The starting design was a nanobody set against a Bacillus DUF5348 domain-containing protein. All structures and effects described here were computed from predicted interfaces, not measured.

Target: MSNEFKQLLDLAKELAPKLQKFSELYEDVERVTSPSELTMEERYQLNVLLRVGEKLDDASYGLNNMVKPVQTSGTLEKNYETGRYEVNGISLSSGYPVEYLSELDKCYIPSRIEHNGDDYYIVALGREEDIDGVRVRIKK

Starting binder: EVQLVESGGGQVETGGSLRLSCQASGSIRRIEAMAWFRQRPGKEREFVATIEIADDATTYGSSVKGRFTISRDNAKSTVYLQMNSLKPEDTAVYYCYASLRHDGSWGQGTQVTVSS

Co-folded model of the target and the binder:
């Protein structure tokens, strides 16, 4: 790891909790703020923060997920009684976050489980890709 | 976060119709698709229908295709499931699901009971 990469990683770990706080406040402001009670400049600031906030919310998710500890890893197996995929006794359904081991990228790729009408799939792997036997990990 | 509230469940006779509603609130800008799943007695939760927010593209489970229609209100974060030609095997708890950018959110479910 280069010195520059180490510095970026350390900075990212420092930023993660700050972005989490921003994301929490962003949701609160979105829920409770009435633009009619704001000045013109405050409405401008709100609009900028809401637009920028969507991008920072994505960044918050990515950095906070990166720093989460791995709970378990293993190979997905389809349970034919339920139609769901399981790893180490955990049954997965739509919306469940997973990271799959990509042969192309030589690392885990963050994603989640969804259903395409016929079967469950991993979003980042592809809607039509069979996930039985794919190596995955789950973070807390 | 996103909260989902289902309504419209109830009891209906075979061949009847029901319309379920699911209203989303909170961080609704994150929603990319909305869906219905159901859990029949003694079975695991299974896919029913989904609608993509960007283009209203719909997909249905094979057991409900042609009988159920998923739709949404253009002005509201509400999704509907129109259930026609109901059968006793459609008896289940119906769950609303929202696919978010990074994960998903589930409603608490509404009971549908189809009597013979």
């Amino acid at each position: 790891m280069s010195n520059e990469f180490k510095q970026l990683l350390d900075l990212a770990k420092e930023l993660a909790p700050k972005l989490q706080k921003f994301s929490e406040l962003y949701e609160d402001v979105e829920r409770v703020t009435s633009p009619s009670e704001l000045t013109m400049e405050e409405r401008y600031q709100l609009n900028v923060l809401l637009r920028v906030g969507e991008k920072l919310d994505d960044a918050s998710y990515g950095l906070n997920n990166m720093v989460k500890p791995v709970q378990t890893s293993g190979t997905l197996e389809k349970n034919y009684e339920t139609g769901r995929y399981e790893v180490n006794g955990i049954s997965l359904s739509s919306g469940y976050p997973v990271e799959y081991l990509s042969e192309l990228d030589k690392c885990y790729i963050p994603s989640r489980i969804e259903h395409n009408g016929d079967d469950y799939y991993i979003v980042a792997l592809g809607r039509e890709e069979d996930i039985d036997g794919v190596r995955v990990r789950i973070k807390k | 976060e996103v909260q989902l509230v289902e309504s419209g469940g109830g009891q209906v006779e075979t061949g009847g119709s029901l319309r379920l509603s699911c209203q989303a609130s909170g961080s609704i800008r994150r929603i990319e698709a909305m869906a219905w799943f159901r859990q029949r007695p003694g079975k695991e939760r299974e896919f029913v229908a989904t609608i993509e927010i960007a283009d209203d593209a719909t997909t249905y489970g094979s057991s409900v295709k042609g009988r159920f229609t998923i739709s949404r209100d253009n002005a509201k974060s509400t999704v509907y499931l129109q259930m026609n030609s109901l059968k006793p095997e459609d008896t289940a708890v119906y769950y609303c699901y929202a696919s978010l950018r990074h994960d998903g959110s589930w409603g608490q479910g509404t009971q549908v009971t189809v009597s013979s």

Numbering runs sequentially along each chain. The binder's R29, R30 and R101 faced an acidic helical surface formed by target E30, E54, D57 and D58. In CDR3, Y97 and S99 hydrogen-bonded to the target's strands, at G95, R112 and E114. Framework residues F37, F47 and W106 rested around target S94 and H115.

## Variant 1

With A33E+H102A+D103R, affinity was predicted to rise. Binder E33 gained a salt bridge to target R127. R103 replaced a loosely engaged aspartate, pairing with target D57 and lying against Y61, which H102 had contacted before. Both new charges complemented the target, a plausible source of the gain, though no mutation was tested alone. This variant became the template, the design on which further mutations were made.

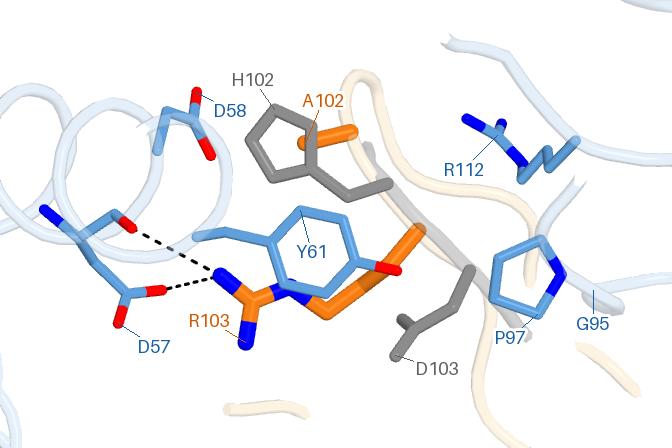
H102A and D103R near target D57, Y61 and R112, with old side chains gray, new ones orange and target residues blue. Here and below, any dashes link polar atoms that lie close in one sampled model; the text goes by what most predictions agree on, which may be fewer bonds.

## Variant 2

G26S+S27G+A102R seemed unfavorable to predicted binding. R102 added a salt bridge to target D58, but binder position 27 lost its hydrogen bond to target E30, and binder E1 and R30 lost some packing. These losses may have outweighed the new charge pair.

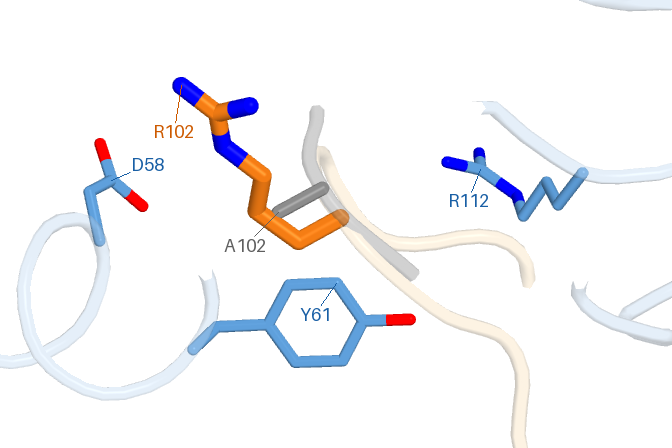
A102R beside target D58, Y61 and R112.

## Variant 3

The complex bearing E33A+E52D+R103F was modelled as far looser than the template's. No reliable pose emerged. In the template, E33 and E52 both paired with target R127, and R103 with target D57, so removing two of these charges and shortening the third side chain probably cost salt bridges.

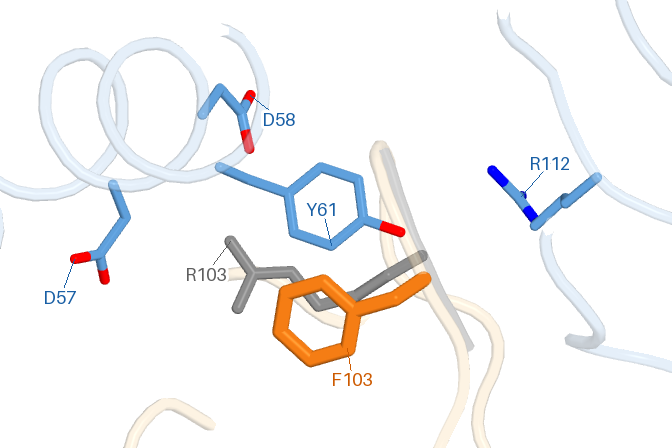
R103F with target D57, D58 and Y61.

## Variant 4

Computed binding after E52D+S99A+R103F was far worse than the template's. The binder could not be placed with confidence. Alanine cannot make S99's side-chain hydrogen bonds to target R112 and E114, nor phenylalanine R103's salt bridge, though the share of each loss was unclear.

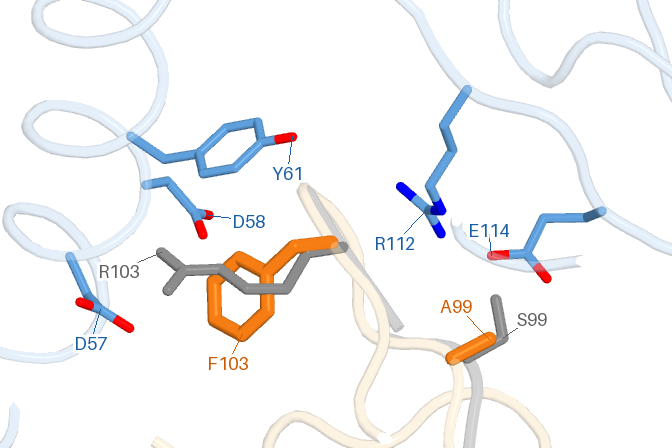
R103F and S99A among target D57, Y61, R112 and E114.

## Variant 5

Once T59D+S99G+R103S was introduced, binding was expected to decrease sharply. The pose was uncertain. Besides stripping two hydrogen-bonding side chains from CDR3, the mutations put a charge where binder T59 had rested on target G117, possibly too near target D118.

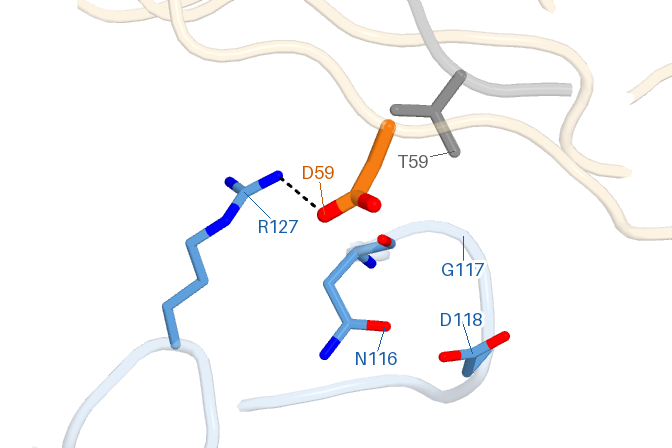
T59D beside target N116, G117 and D118.

## Variant 6

E52Y+Y97K+R103F behaved in prediction as a severely compromised binder. It found no convincing placement. Binder Y97 had lain against target S94, G95 and E114, hydrogen-bonding to the last two, and a flexible lysine probably could not copy that fit. The charges facing target R127 from position 52 and target D57 from position 103 were also removed.

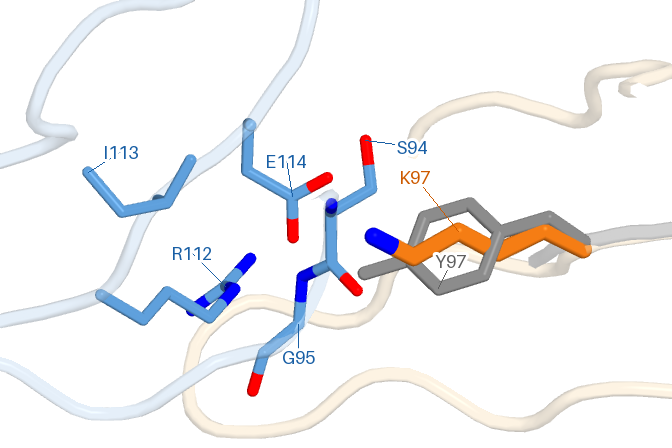
Y97K laid onto the template's pose, near target S94, G95 and E114.

## Variant 7

With S27H+R30N+R103Q, affinity was predicted to hold about steady. The two arginines' salt bridges disappeared, but binder H27 and N30 hydrogen-bonded to target D57, and Q103 stayed against target Y61. Neutral polar groups could apparently compensate on this acidic surface. The template was kept.

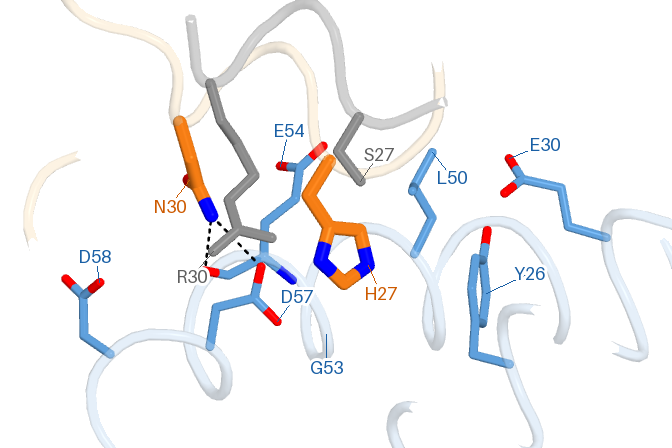
S27H and R30N facing target G53, E54 and D57.

## Variant 8

R29N+R30S+L100A appeared favorable to modelled binding, and this variant became the template. R29 had lacked a stable contact in the previous template, and N29 only grazed target E54. S30 gave up salt bridges to target D57 and D58, while binder E1 gained a backbone hydrogen bond to D57. A100 kept the backbone bond to target R112, which needs no particular side chain. These contacts did not readily explain the gain.

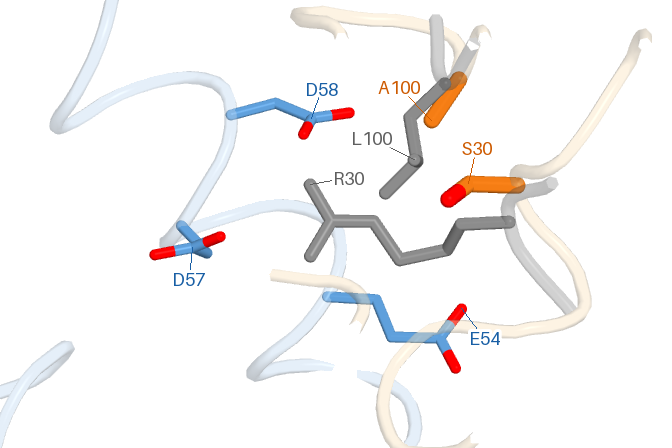
R30S and L100A with target E54, D57 and D58.

## Variant 9

The complex bearing Y97L+R101N+A102P was predicted to be much looser than the template's. No dependable structure resulted. Leucine lacks Y97's hydroxyl, asparagine lacks the charge that paired R101 with target D58, and proline, having no backbone NH, may have disrupted position 102's bond to target R112.

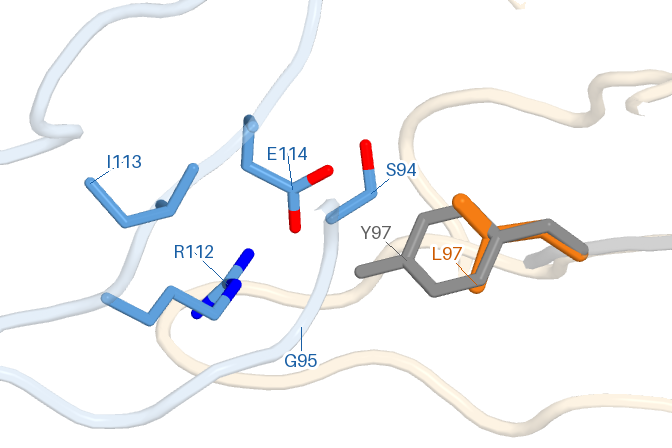
Y97L superimposed on the template's pose, near target S94, G95 and E114.

## Variant 10

Computed binding after E32K+D55N+A57S was better than the template's, and these mutations were carried forward. None of the three positions held a lasting target contact before or after, so direct contacts offered no explanation. A less negative binder may have suited the target's acidic patches at longer range.

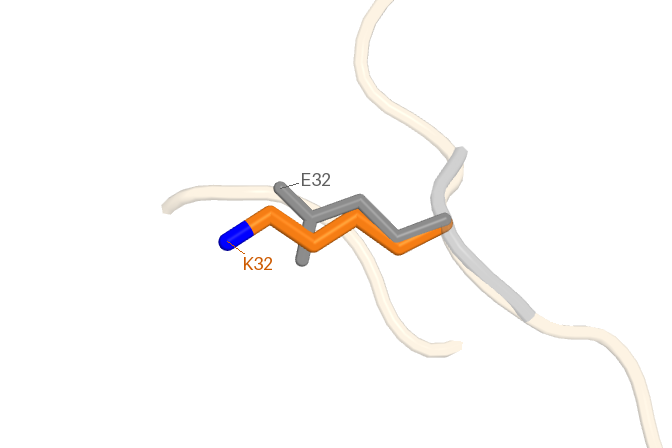
E32K, with no target residue close enough to draw.

## Variant 11

Once G26Y+Y97G+R101V was in place, binding was expected to drop steeply. The binder adopted a different pose: its Y26 met target E54, G97 held no stable contact, and V101 lay against target S111 and A124, with the salt bridge to D58 gone. The new packing apparently did not replace the lost anchors.

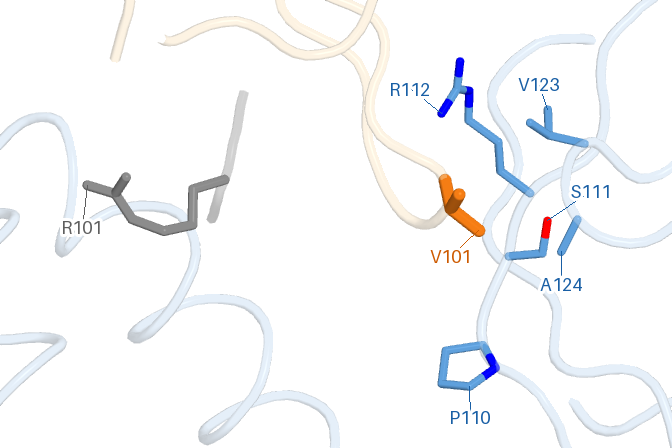
R101V near target S111, R112 and A124, with the old binder laid onto the new pose.

## Variant 12

S30T+T59Y+Y97K behaved as a far weaker binder in the modelling. Its position on the target was unresolved. S30 had only brushed target E54, so the likelier causes were the loss of Y97's ring and hydroxyl, or the bulk of Y59 against target G117.

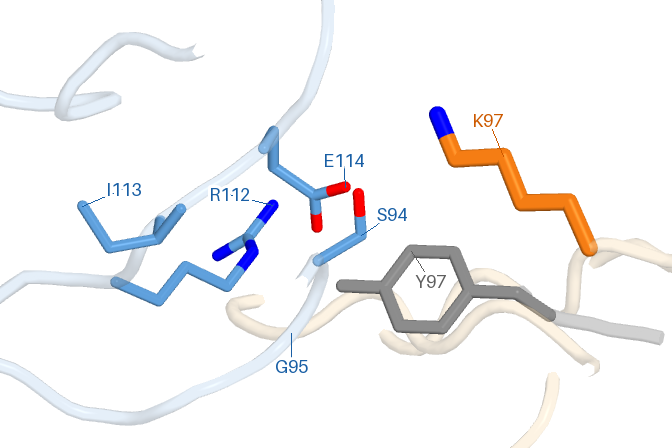
Y97K beside target S94, G95 and E114.

## Variant 13

With S27F+T59P+Y97V, affinity was predicted to fall a long way. No trustworthy pose was found. Valine is short and nonpolar, unable to reproduce Y97's hydrogen bonds to target G95 and E114. Proline may also have distorted the binder's backbone near target G117.

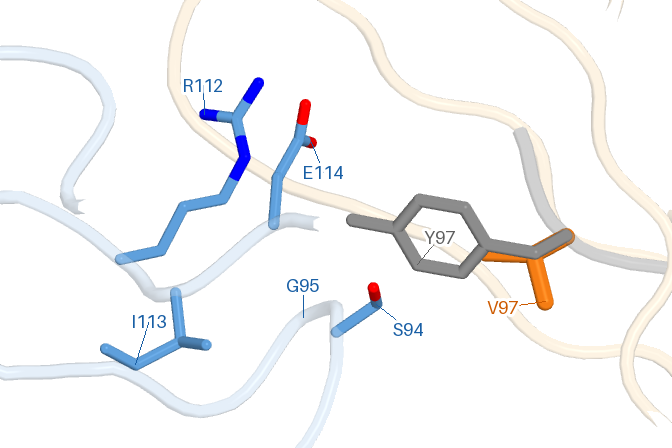
Y97V overlaid on the template's pose, with target S94, G95 and E114.

## Variant 14

E33F+E52D+A100L seemed strongly unfavorable to computed binding. Both salt bridges to target R127 vanished: F33 lay against target E114 instead, and D52 made no stable contact. L100 kept its backbone bond to target R112. Aspartate has glutamate's charge but is one methylene shorter, which suggested that reach mattered at position 52.

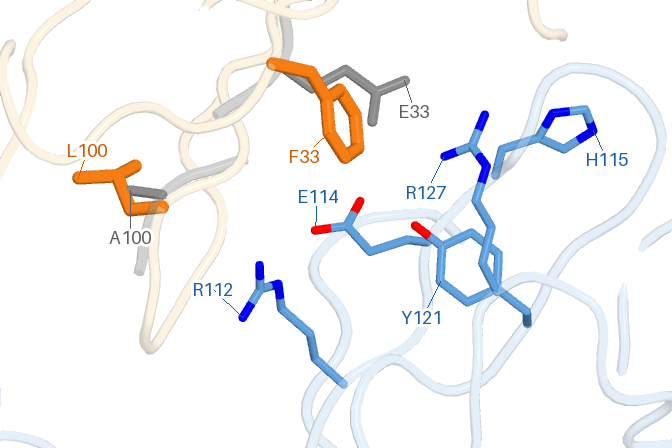
E33F and A100L among target R112, E114 and R127.

## Variant 15

The complex bearing Y97K+R101S+R103Q was modelled as far looser than the template's. Its geometry remained uncertain. Q103 had been tolerated in variant 7, albeit with different neighbors, so suspicion fell more on losing Y97, or on removing CDR3's salt bridges to target D57 and D58 together.

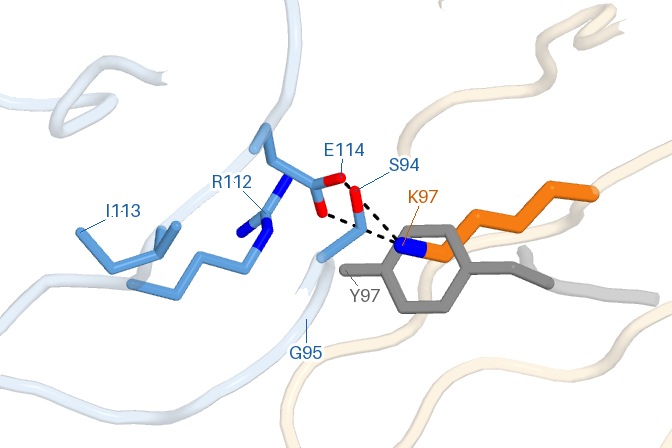
Y97K with target G95, R112 and E114.

## Variant 16

Predicted binding after I28T+E52D+R103F was much worse than the template's. Again the binder had no reliable placement. I28 had hardly reached target E54, whereas E52 and R103 had paired with target R127 and D57, making those two changes the likelier causes.

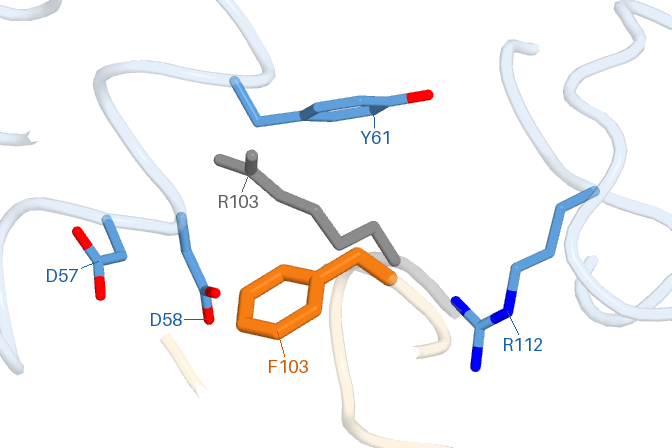
R103F near target D57, D58 and Y61.

## The final design

Variant 10 was the best overall, with predicted binding far better than the start. It combined A33E+H102A+D103R, R29N+R30S+L100A and E32K+D55N+A57S.

Final binder: EVQLVESGGGQVETGGSLRLSCQASGSINSIKEMAWFRQRPGKEREFVATIEIANDSTTYGSSVKGRFTISRDNAKSTVYLQMNSLKPEDTAVYYCYASARARGSWGQGTQVTVSS

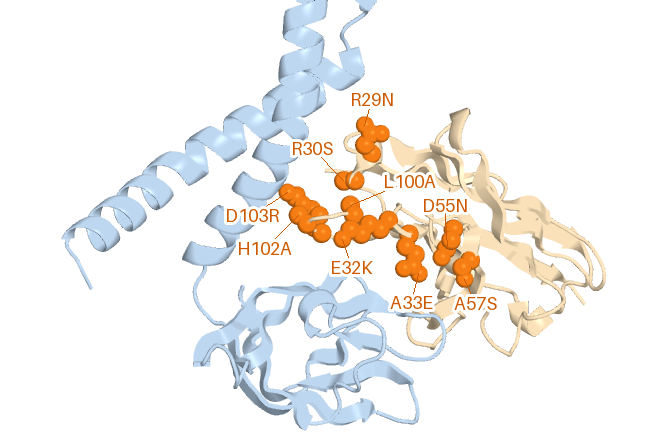
The final complex, with the target pale blue, the binder pale orange and side chains that differ from the start as orange spheres.

## What the target favored

Because mutations always came in threes, preferences at single positions remained inferences. At the center, the predictions favored binder Y97, whose ring and hydroxyl fitted target S94, G95 and E114, and a small hydroxyl side chain at 99 for target R112 and E114. Alanines sufficed at 100 and 102, where the backbone bonded to R112. The aromatic framework residues F37, F47 and W106 supplied packing but were never varied.

Around that center, the predictions favored complementary charges: glutamates at binder 33 and 52 for target R127, and arginines at 101 and 103 for target D58 and D57. Glutamine at 103 was tolerated in one setting, and the CDR1 arginines were dispensable. The changes to avoid were replacing Y97, S99, T59 or R101, shortening E52, and placing phenylalanine at 103, since every variant containing one of these was predicted to bind far worse.